Side-chain replacements in a minibinder against repressor protein CI

The target was repressor protein CI from Enterobacterales, or possibly one domain of it.

Target sequence: MKKLSERLNHAMIEMGVSSQSELARRSGVQQSIISKILSGKNETSKFSGKLASALGISADWLINGVGSMLGSNGKELNKIDASLQVDVWDESGKTGDVVLWMEQLPKHFRAYIMKKSSGVAEAPAGAIVVVDPTAKPGNGELIVTKIHNEISTYRFLEGGNGLGFLEVDDSRIPLSEITDPSCILGVAEQIFVRKLRK

The site combined a mostly hydrophobic stretch from Val99 to Met102, a segment from Phe192 to Lys195 that turns from strand to loop, and a flank including Leu77 and Ile80. The binder was a 79-residue minibinder with two helices.

Starting binder sequence: SPPDLAGMTPAEKRAEIKRRYQQLAIQEMWIFKEQVEEAKRSAASGEEAQREINRLYRQMMQRYQQLKRQMEEELRAVQ

Here is the predicted structure of the unmutated complex.
């Protein structure tokens, strides 16, 4: 995310603050100022500290895009070998967040976190899908896509006019023909589901 | 308890141990994310929420380091 407006919008979504008026109440920043920041008409960092505090996020990340959105223990993260981290990406690109990994992965691998169930059982809500964005999908492989600015996971099926199809587990949902191959963000290499035990 | 590894090569055993410990690390990360959401809901201010999030993050990192040490010990025992 390259702009303050994009980071503020992302933070509002991720932190569950659905309205500018609610952020205004929490932050003490006038709603008209928040609106101008979100539209890109006000790029001043003057109010970003109050906004970051109200959202519970890092002011450095909001102002400058440095570090992660939650920030906080960056000094502790500096002690961890960068090769044991996988960058988290979303619909807007790198988020600045990482997933800690127990082994070294290729540097170009990306982690996507499913915000809602994808329609395939392998990638429910909260699943972490690690992809190789350079791999060509094979028949039956799982892929991460961006369609209408939404990240999801599908089964890729070869066929049709050469670009293939997207499949979900529910057979009542028709196959979706791929019309723009750029929607494919990568082939799933590993998937780890969210399990809350005990 | 680790799964029954009978019939696996040493390389396959190491891969399974790594997958198990990666899953455990992911569980700790999701526990942390839930605790962060609760801290945001219960805090009187963003500053209070941030202090609690920092504490939770340190705890999660401590558990991650413990898991990594345990994984390394199991990997050394593979024959």
């Amino acid at each position: 995310m390259k702009k303050l407006s994009e980071r503020l919008n992302h933070a509002m979504i991720e932190m569950g603050v659905s309205s500018q008026s609610e952020l205004a109440r929490r932050s003490g920043v006038q709603q008209s100022i928040i609106s101008k920041i979100l539209s890109g008409k006000n790029e001043t960092s003057k109010f970003s500290g109050k906004l970051a505090s109200a959202l519970g996020i890092s002011a450095d990340w909001l102002i400058n895009g440095v570090g992660s959105m939650l920030g906080s223990n960056g000094k502790e993260l500096n002690k961890i070998d960068a090769s044991l981290q996988v960058d988290v990406w979303d619909e807007s690109g790198k988020t600045g967040d990482v997933v800690l990994w127990m082994e070294q992965l290729p540097k170009h691998f990306r982690a996507y976190i499913m915000k809602k169930s994808s329609g395939v059982a392998e990638a429910p809500a909260g699943a972490i899908v690690v992809v190789d964005p350079t791999a060509k999908p094979g028949n039956g492989e799982l892929i991460v896509t961006k369609i209408h600015n939404e990240i999801s996971t599908y089964r890729f099926l070869e066929g049709g006019n050469g670009l293939g199809f997207l499949e979900v587990d529910d057979s009542r949902i028709p196959l979706s023909e791929i019309t723009d191959p750029s929607c494919i963000l990568g082939v799933a290499e590993q998937i780890f589901v969210r399990k809350l035990r005990k | 308890s680790p799964p029954d590894l009978a019939g696996m090569t040493p390389a396959e055993k190491r891969a399974e141990i790594k997958r198990r410990y990666q899953q455990l690390a992911i569980q700790e990360m999701w526990i942390f994310k839930e605790q962060v959401e609760e801290a945001k809901r219960s805090a009187a201010s963003g500053e209070e929420a941030q202090r609690e999030i920092n504490r939770l993050y340190r705890q999660m990192m401590q558990r991650y380091q413990q898991l990594k040490r345990q994984m390394e010990e199991e990997l050394r025992a593979v024959q």

The first helix lay against the target's Met102 and Phe192, while the second ran past its Leu77, Leu100 and Met102. Each variant was made from, and compared with, the best design so far, called the working design. Nothing was tested in a laboratory, so all structures and effects on binding are computational predictions.

The first variant put leucine in place of Gln22, tryptophan in place of Met61 and valine in place of Met71, and was predicted to be very harmful. Gln22 had hydrogen-bonded to the target's backbone at Leu100 and Met102, which a leucine side chain cannot do. Met61 had rested on the target's Ile80 and Leu100, and Met71 on its Met102. The variant could not be placed reliably, leaving the cause open.

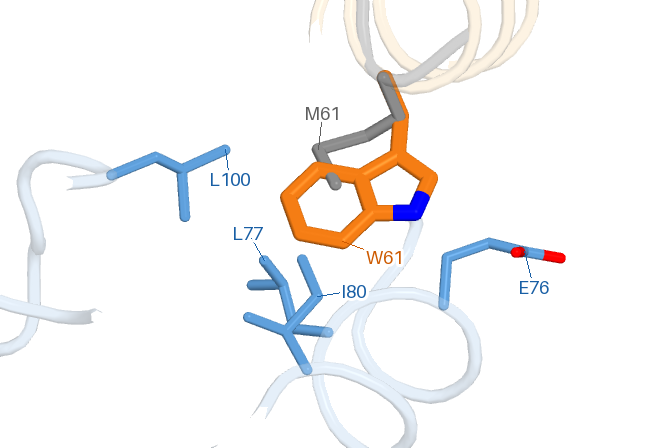
Tryptophan (orange) in place of Met61 (gray), laid onto the earlier pose, with the target's Glu76, Leu77, Ile80 and Leu100 in blue. Here and below, any dashes link polar atoms that lie close in one sampled model; the text follows the consensus of the predictions, so the two can differ.

Leucine in place of Arg19, glutamate in place of Gln22 and glycine in place of Asn54 had a strongly negative predicted effect. Arg19 had lain against the target's Phe192, and Asn54 had hydrogen-bonded to its Ser72. Glutamate lacks glutamine's hydrogen-bond donor and glycine tends to weaken helices, but with no dependable binding arrangement, neither explanation could be checked.

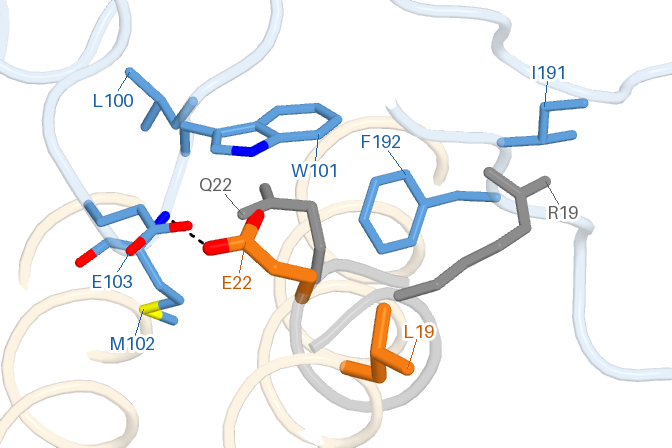
Glutamate in place of Gln22 and leucine in place of Arg19, with the target's Leu100 to Glu103, Ile191 and Phe192.

Glutamine in place of Met29, leucine in place of Tyr57 and glutamate in place of Gln62 were together predicted to be helpful. Met29 had only leaned on the target's Val99. Gln29 kept that contact, reached Leu100 and hydrogen-bonded to its backbone. Leu57 gave up the tyrosine's contacts with the target's Asn73 and Leu77, although the binder shifted and its Met61 met Leu77 instead. Position 62 had no lasting contact either way. Pairing an amide with exposed backbone was a plausible, though not isolated, source of the gain. This became the working design.

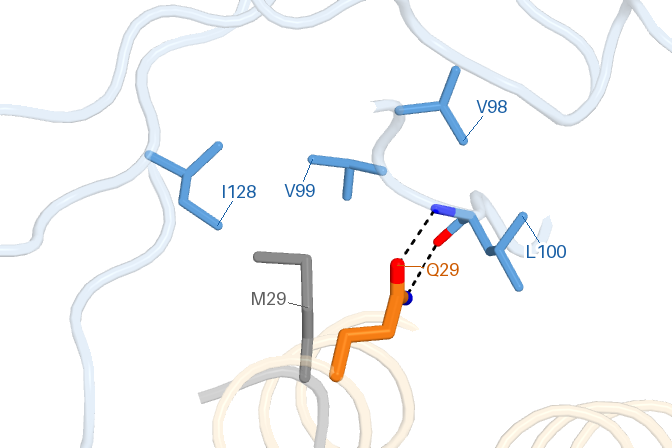
Glutamine in place of Met29, with the target's Val98, Val99, Leu100 and Ile128.

The predicted effect was negative for glutamate in place of Gln23, lysine in place of Arg58 and histidine in place of Tyr64. Glu23 lay on the target's Phe192 but lost the glutamine's hydrogen bond to the Val193 backbone, and Lys58 left the target's Glu76. His64 still bonded to the Trp101 backbone and touched Leu100, but no longer covered Ile80 or Met102 as the tyrosine had. The smaller, more polar ring may have suited this hydrophobic patch less well.

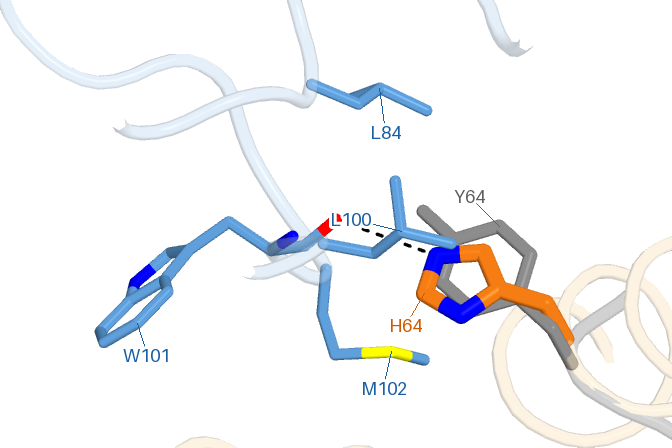
Histidine in place of Tyr64, with the old binder laid onto the new pose, beside the target's Leu84, Leu100, Trp101 and Met102.

Glutamine in place of Glu34 with glutamate in place of Arg58 was predicted to be harmless, with no clear gain. Position 34 lost its salt bridge to the target's Arg194, and position 58 its contact with Glu76. The binder shifted, bringing its Phe32 against the target's Glu76 and Leu77, which may have compensated. The salt bridge thus appeared dispensable, but the variant was not kept.

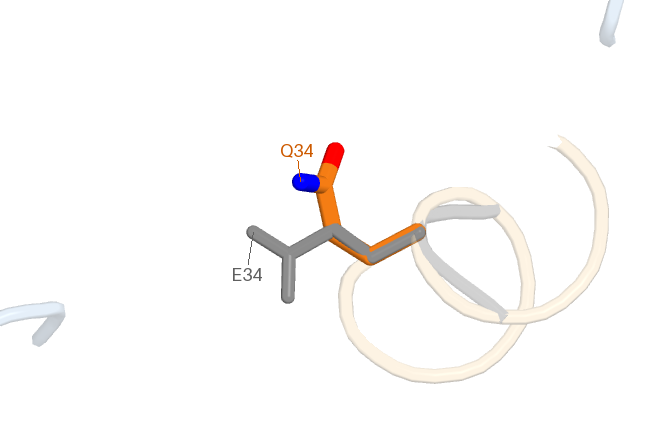
Glutamine in place of Glu34, with the old binder laid onto the new pose and no target residue near enough to draw.

A variant with valine in place of Tyr21, tyrosine in place of Gln22 and methionine in place of Lys68 was predicted to be severely harmful. Tyr21 had only grazed the target's Met102, and Lys68 had rested on it. Gln22 had bonded to the Met102 backbone while touching Trp101 and Phe192, a setting that a bulky ring might not fit. That remained conjecture, since no trustworthy complex emerged.

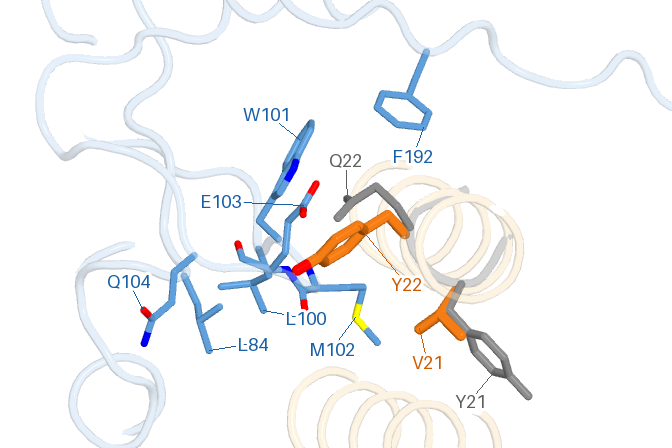
Tyrosine in place of Gln22 and valine in place of Tyr21, laid onto the earlier pose, with the target's Leu84, Leu100 to Gln104 and Phe192.

For glutamate in place of Lys18, phenylalanine in place of Glu34 and valine in place of Leu67, the predicted effect was strongly negative. Lys18 had been just within reach of the target's Glu103, and Glu18 set a like charge beside it. The binder sat differently altogether, with Phe34 against the target's Gly49 and Ser53 instead of Arg194, while Val67 pressed on Met102, which the leucine had only skimmed. Repulsion may have helped dislodge it, since losing the Arg194 salt bridge had been tolerated before.

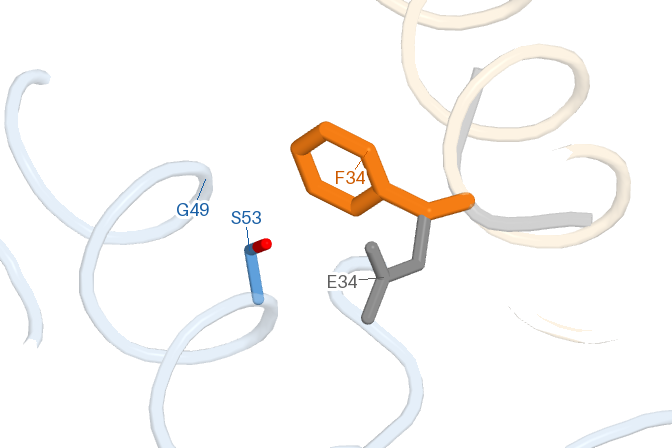
Phenylalanine in place of Glu34, with the old binder laid onto the new pose, near the target's Gly49 and Ser53.

Aspartate in place of Gln27, on its own, was predicted to be helpful. In the working design the glutamine only brushed the target's Lys195, whereas Asp27 hydrogen-bonded to that residue's backbone. A short acidic side chain accepts such bonds well and probably suited the positive charge of the target's Arg194, Lys195 and Arg197. Although the binder's Trp30 lost contact with Val193, the replacement was carried forward.

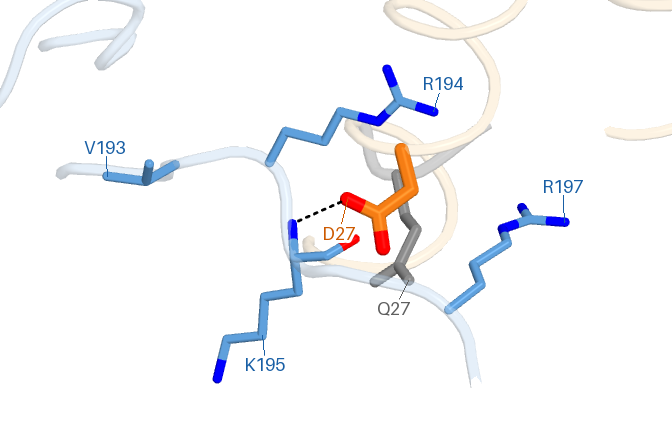
Aspartate in place of Gln27, with the target's Val193, Arg194, Lys195 and Arg197.

Leucine in place of Ile26 together with aspartate in place of Glu34 had a positive predicted effect. Leu26 stayed on the target's Trp101 and Phe192 but let go of Ile128, and Asp34 preserved the salt bridge to Arg194. The binder's Trp30 gained contact with Phe192 and Val193, while Asp27 lost its backbone hydrogen bond. The reshaped side chains may have let the tryptophan settle better, though neither could be credited alone. Both entered the working design.

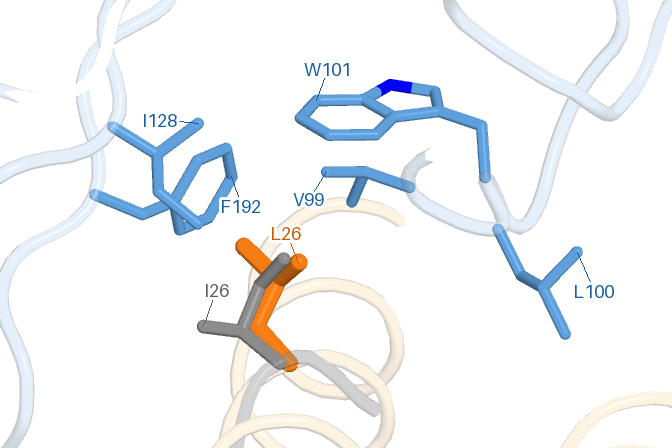
Leucine in place of Ile26, with the target's Val99, Leu100, Trp101, Ile128 and Phe192.

Glutamate in place of Leu24 and alanine in place of Glu73 made no appreciable predicted difference. Neither binder position touched the target consistently before or after, which probably explained the tolerance. The working design stayed as it was.

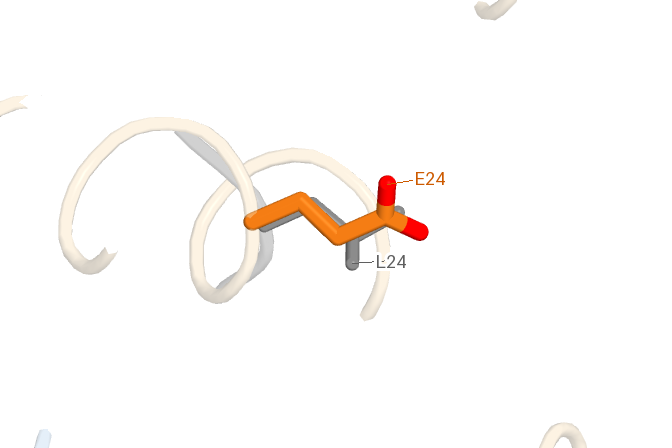
Glutamate in place of Leu24, with no target residue near enough to draw.

Isoleucine in place of Gln22, tryptophan in place of Glu47 and asparagine in place of Leu57 were predicted to be harmful. Ile22 still touched the target's Trp101, Met102 and Phe192, and added Glu103, but could not make the glutamine's hydrogen bonds to Trp101 and the Met102 backbone. The binder's Tyr64 also lost its packing against Trp101. Trp47 found the target's Met15, and position 57 stayed marginal. Hydrophobic contact apparently did not make up for the missing polar bonds.

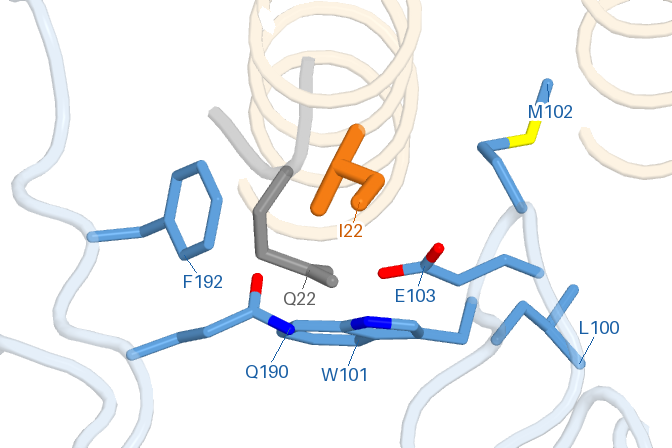
Isoleucine in place of Gln22, with the target's Leu100 to Glu103, Gln190 and Phe192.

A large negative effect was predicted for glutamate in place of Gln22, histidine in place of Tyr64 and aspartate in place of Gln65. Here Glu22 retained the glutamine's contacts, hydrogen bonds included. His64 stayed on the target's Leu100 and Met102 but lost Ile80 and Trp101, along with the backbone bond, and Asp65 lost a faint contact with Ile80. The diminished ring contacts could have contributed, as could an acid at position 22, among hydrophobic groups and near the target's Glu103.

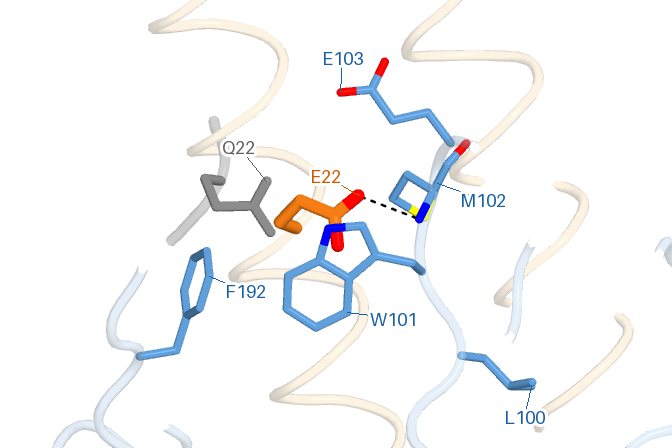
Glutamate in place of Gln22, with the target's Leu100 to Glu103 and Phe192.

Proline in place of Ala44 was predicted to be harmless but no better, and was not adopted. This residue sat in a binder loop, where proline is often easier to accommodate than within a helix, and neither side chain engaged the target steadily.

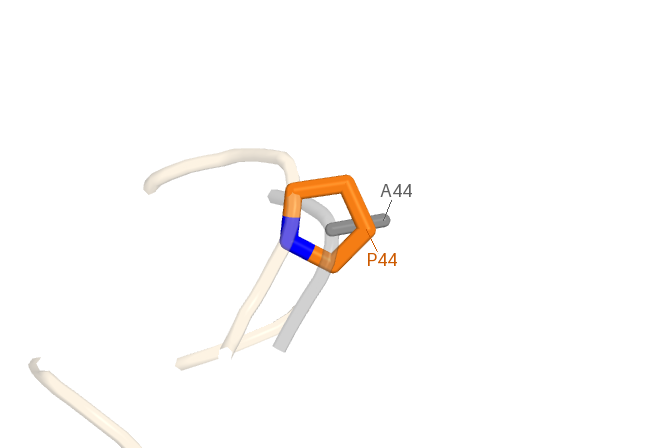
Proline in place of Ala44, with no target residue near enough to draw.

With lysine in place of Arg19, valine in place of Tyr21 and isoleucine in place of Gln50, the predicted effect was negative. Lys19 still lay on the target's Phe192 but lacked the arginine's hydrogen bond to the Ile191 backbone. Val21 settled on the target's Met102 and Ile50 on its Met15 and Leu70, where their predecessors had hardly touched the target. The binder shifted, and its Gln22 exchanged a hydrogen bond to Trp101 for one to the Leu100 backbone. The added peripheral packing may have come at the expense of the central fit.

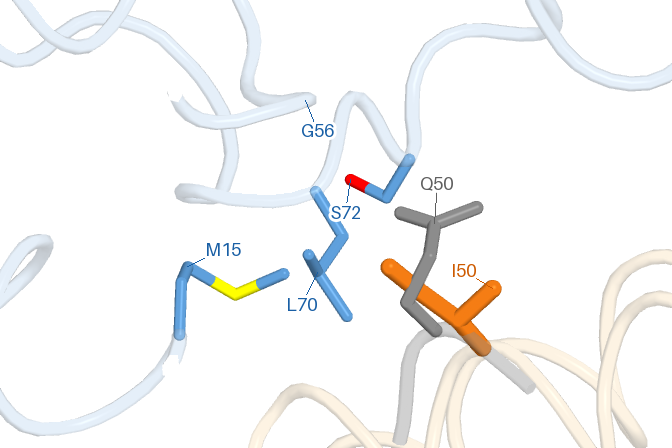
Isoleucine in place of Gln50, with the target's Met15, Gly56, Leu70 and Ser72.

Valine in place of Gln22, glutamate in place of Trp30 and serine in place of Leu57 were predicted to be very harmful. Trp30 had spread across the target's Ile128, Phe192, Val193 and Arg194, whereas Leu57 had scarcely reached its Asn73. Removing that large ring along with the amide of Gln22 probably undermined the first helix's hold, although the variant's position was too uncertain to show it.

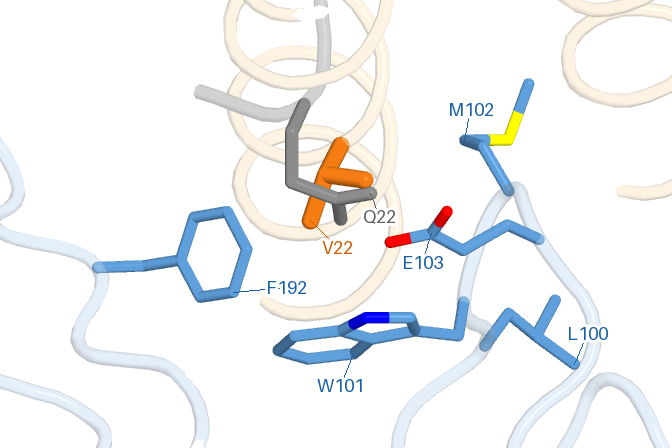
Valine in place of Gln22, with the target's Leu100 to Glu103 and Phe192.

The best design overall carried Leu26, Asp27, Gln29, Asp34, Leu57 and Glu62. It was predicted to be far better than the start, with a confidently modelled interface.

Final binder sequence: SPPDLAGMTPAEKRAEIKRRYQQLALDEQWIFKDQVEEAKRSAASGEEAQREINRLLRQMMERYQQLKRQMEEELRAVQ

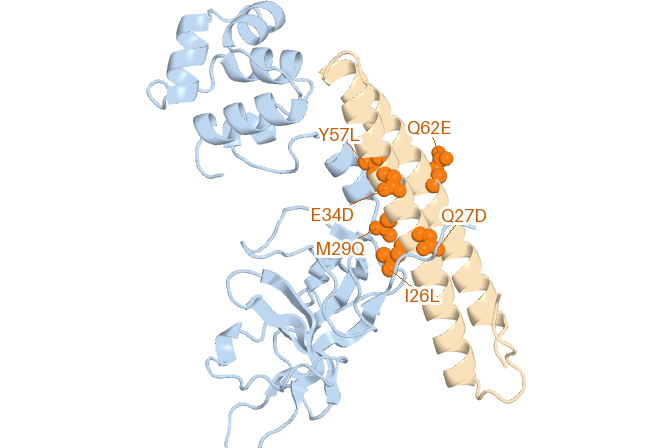
The final complex, with the target in pale blue, the binder in pale orange and the side chains that differ from the start as orange spheres.

The predictions favored a binder that combines hydrophobic cover with hydrogen bonds to the target's exposed backbone. Neutral amides suited binder positions 22, 23 and 29, which bonded to the target's Met102, Val193 and Leu100 respectively, and arginine at 19 reached the backbone of its Ile191. Every variant lacking Gln22 fared worse, although each carried other replacements too. The packing came from leucine at 26 and tryptophan at 30 around the target's Phe192, and from tyrosine at 64 with methionines at 60, 61 and 71 along the surface from Leu77 to Met102. Aspartates at 27 and 34 suited the basic stretch around the target's Arg194, though the salt bridge itself did not seem essential.

The predictions argued against acids near the target's Glu103, where the binder's Lys18 formed a salt bridge, against smaller polar residues at 30 or 64, and against trading central hydrogen bonds for extra hydrophobic contact. Binder positions 24, 44 and 73, clear of the interface, tolerated the replacements tried but offered no predicted gain.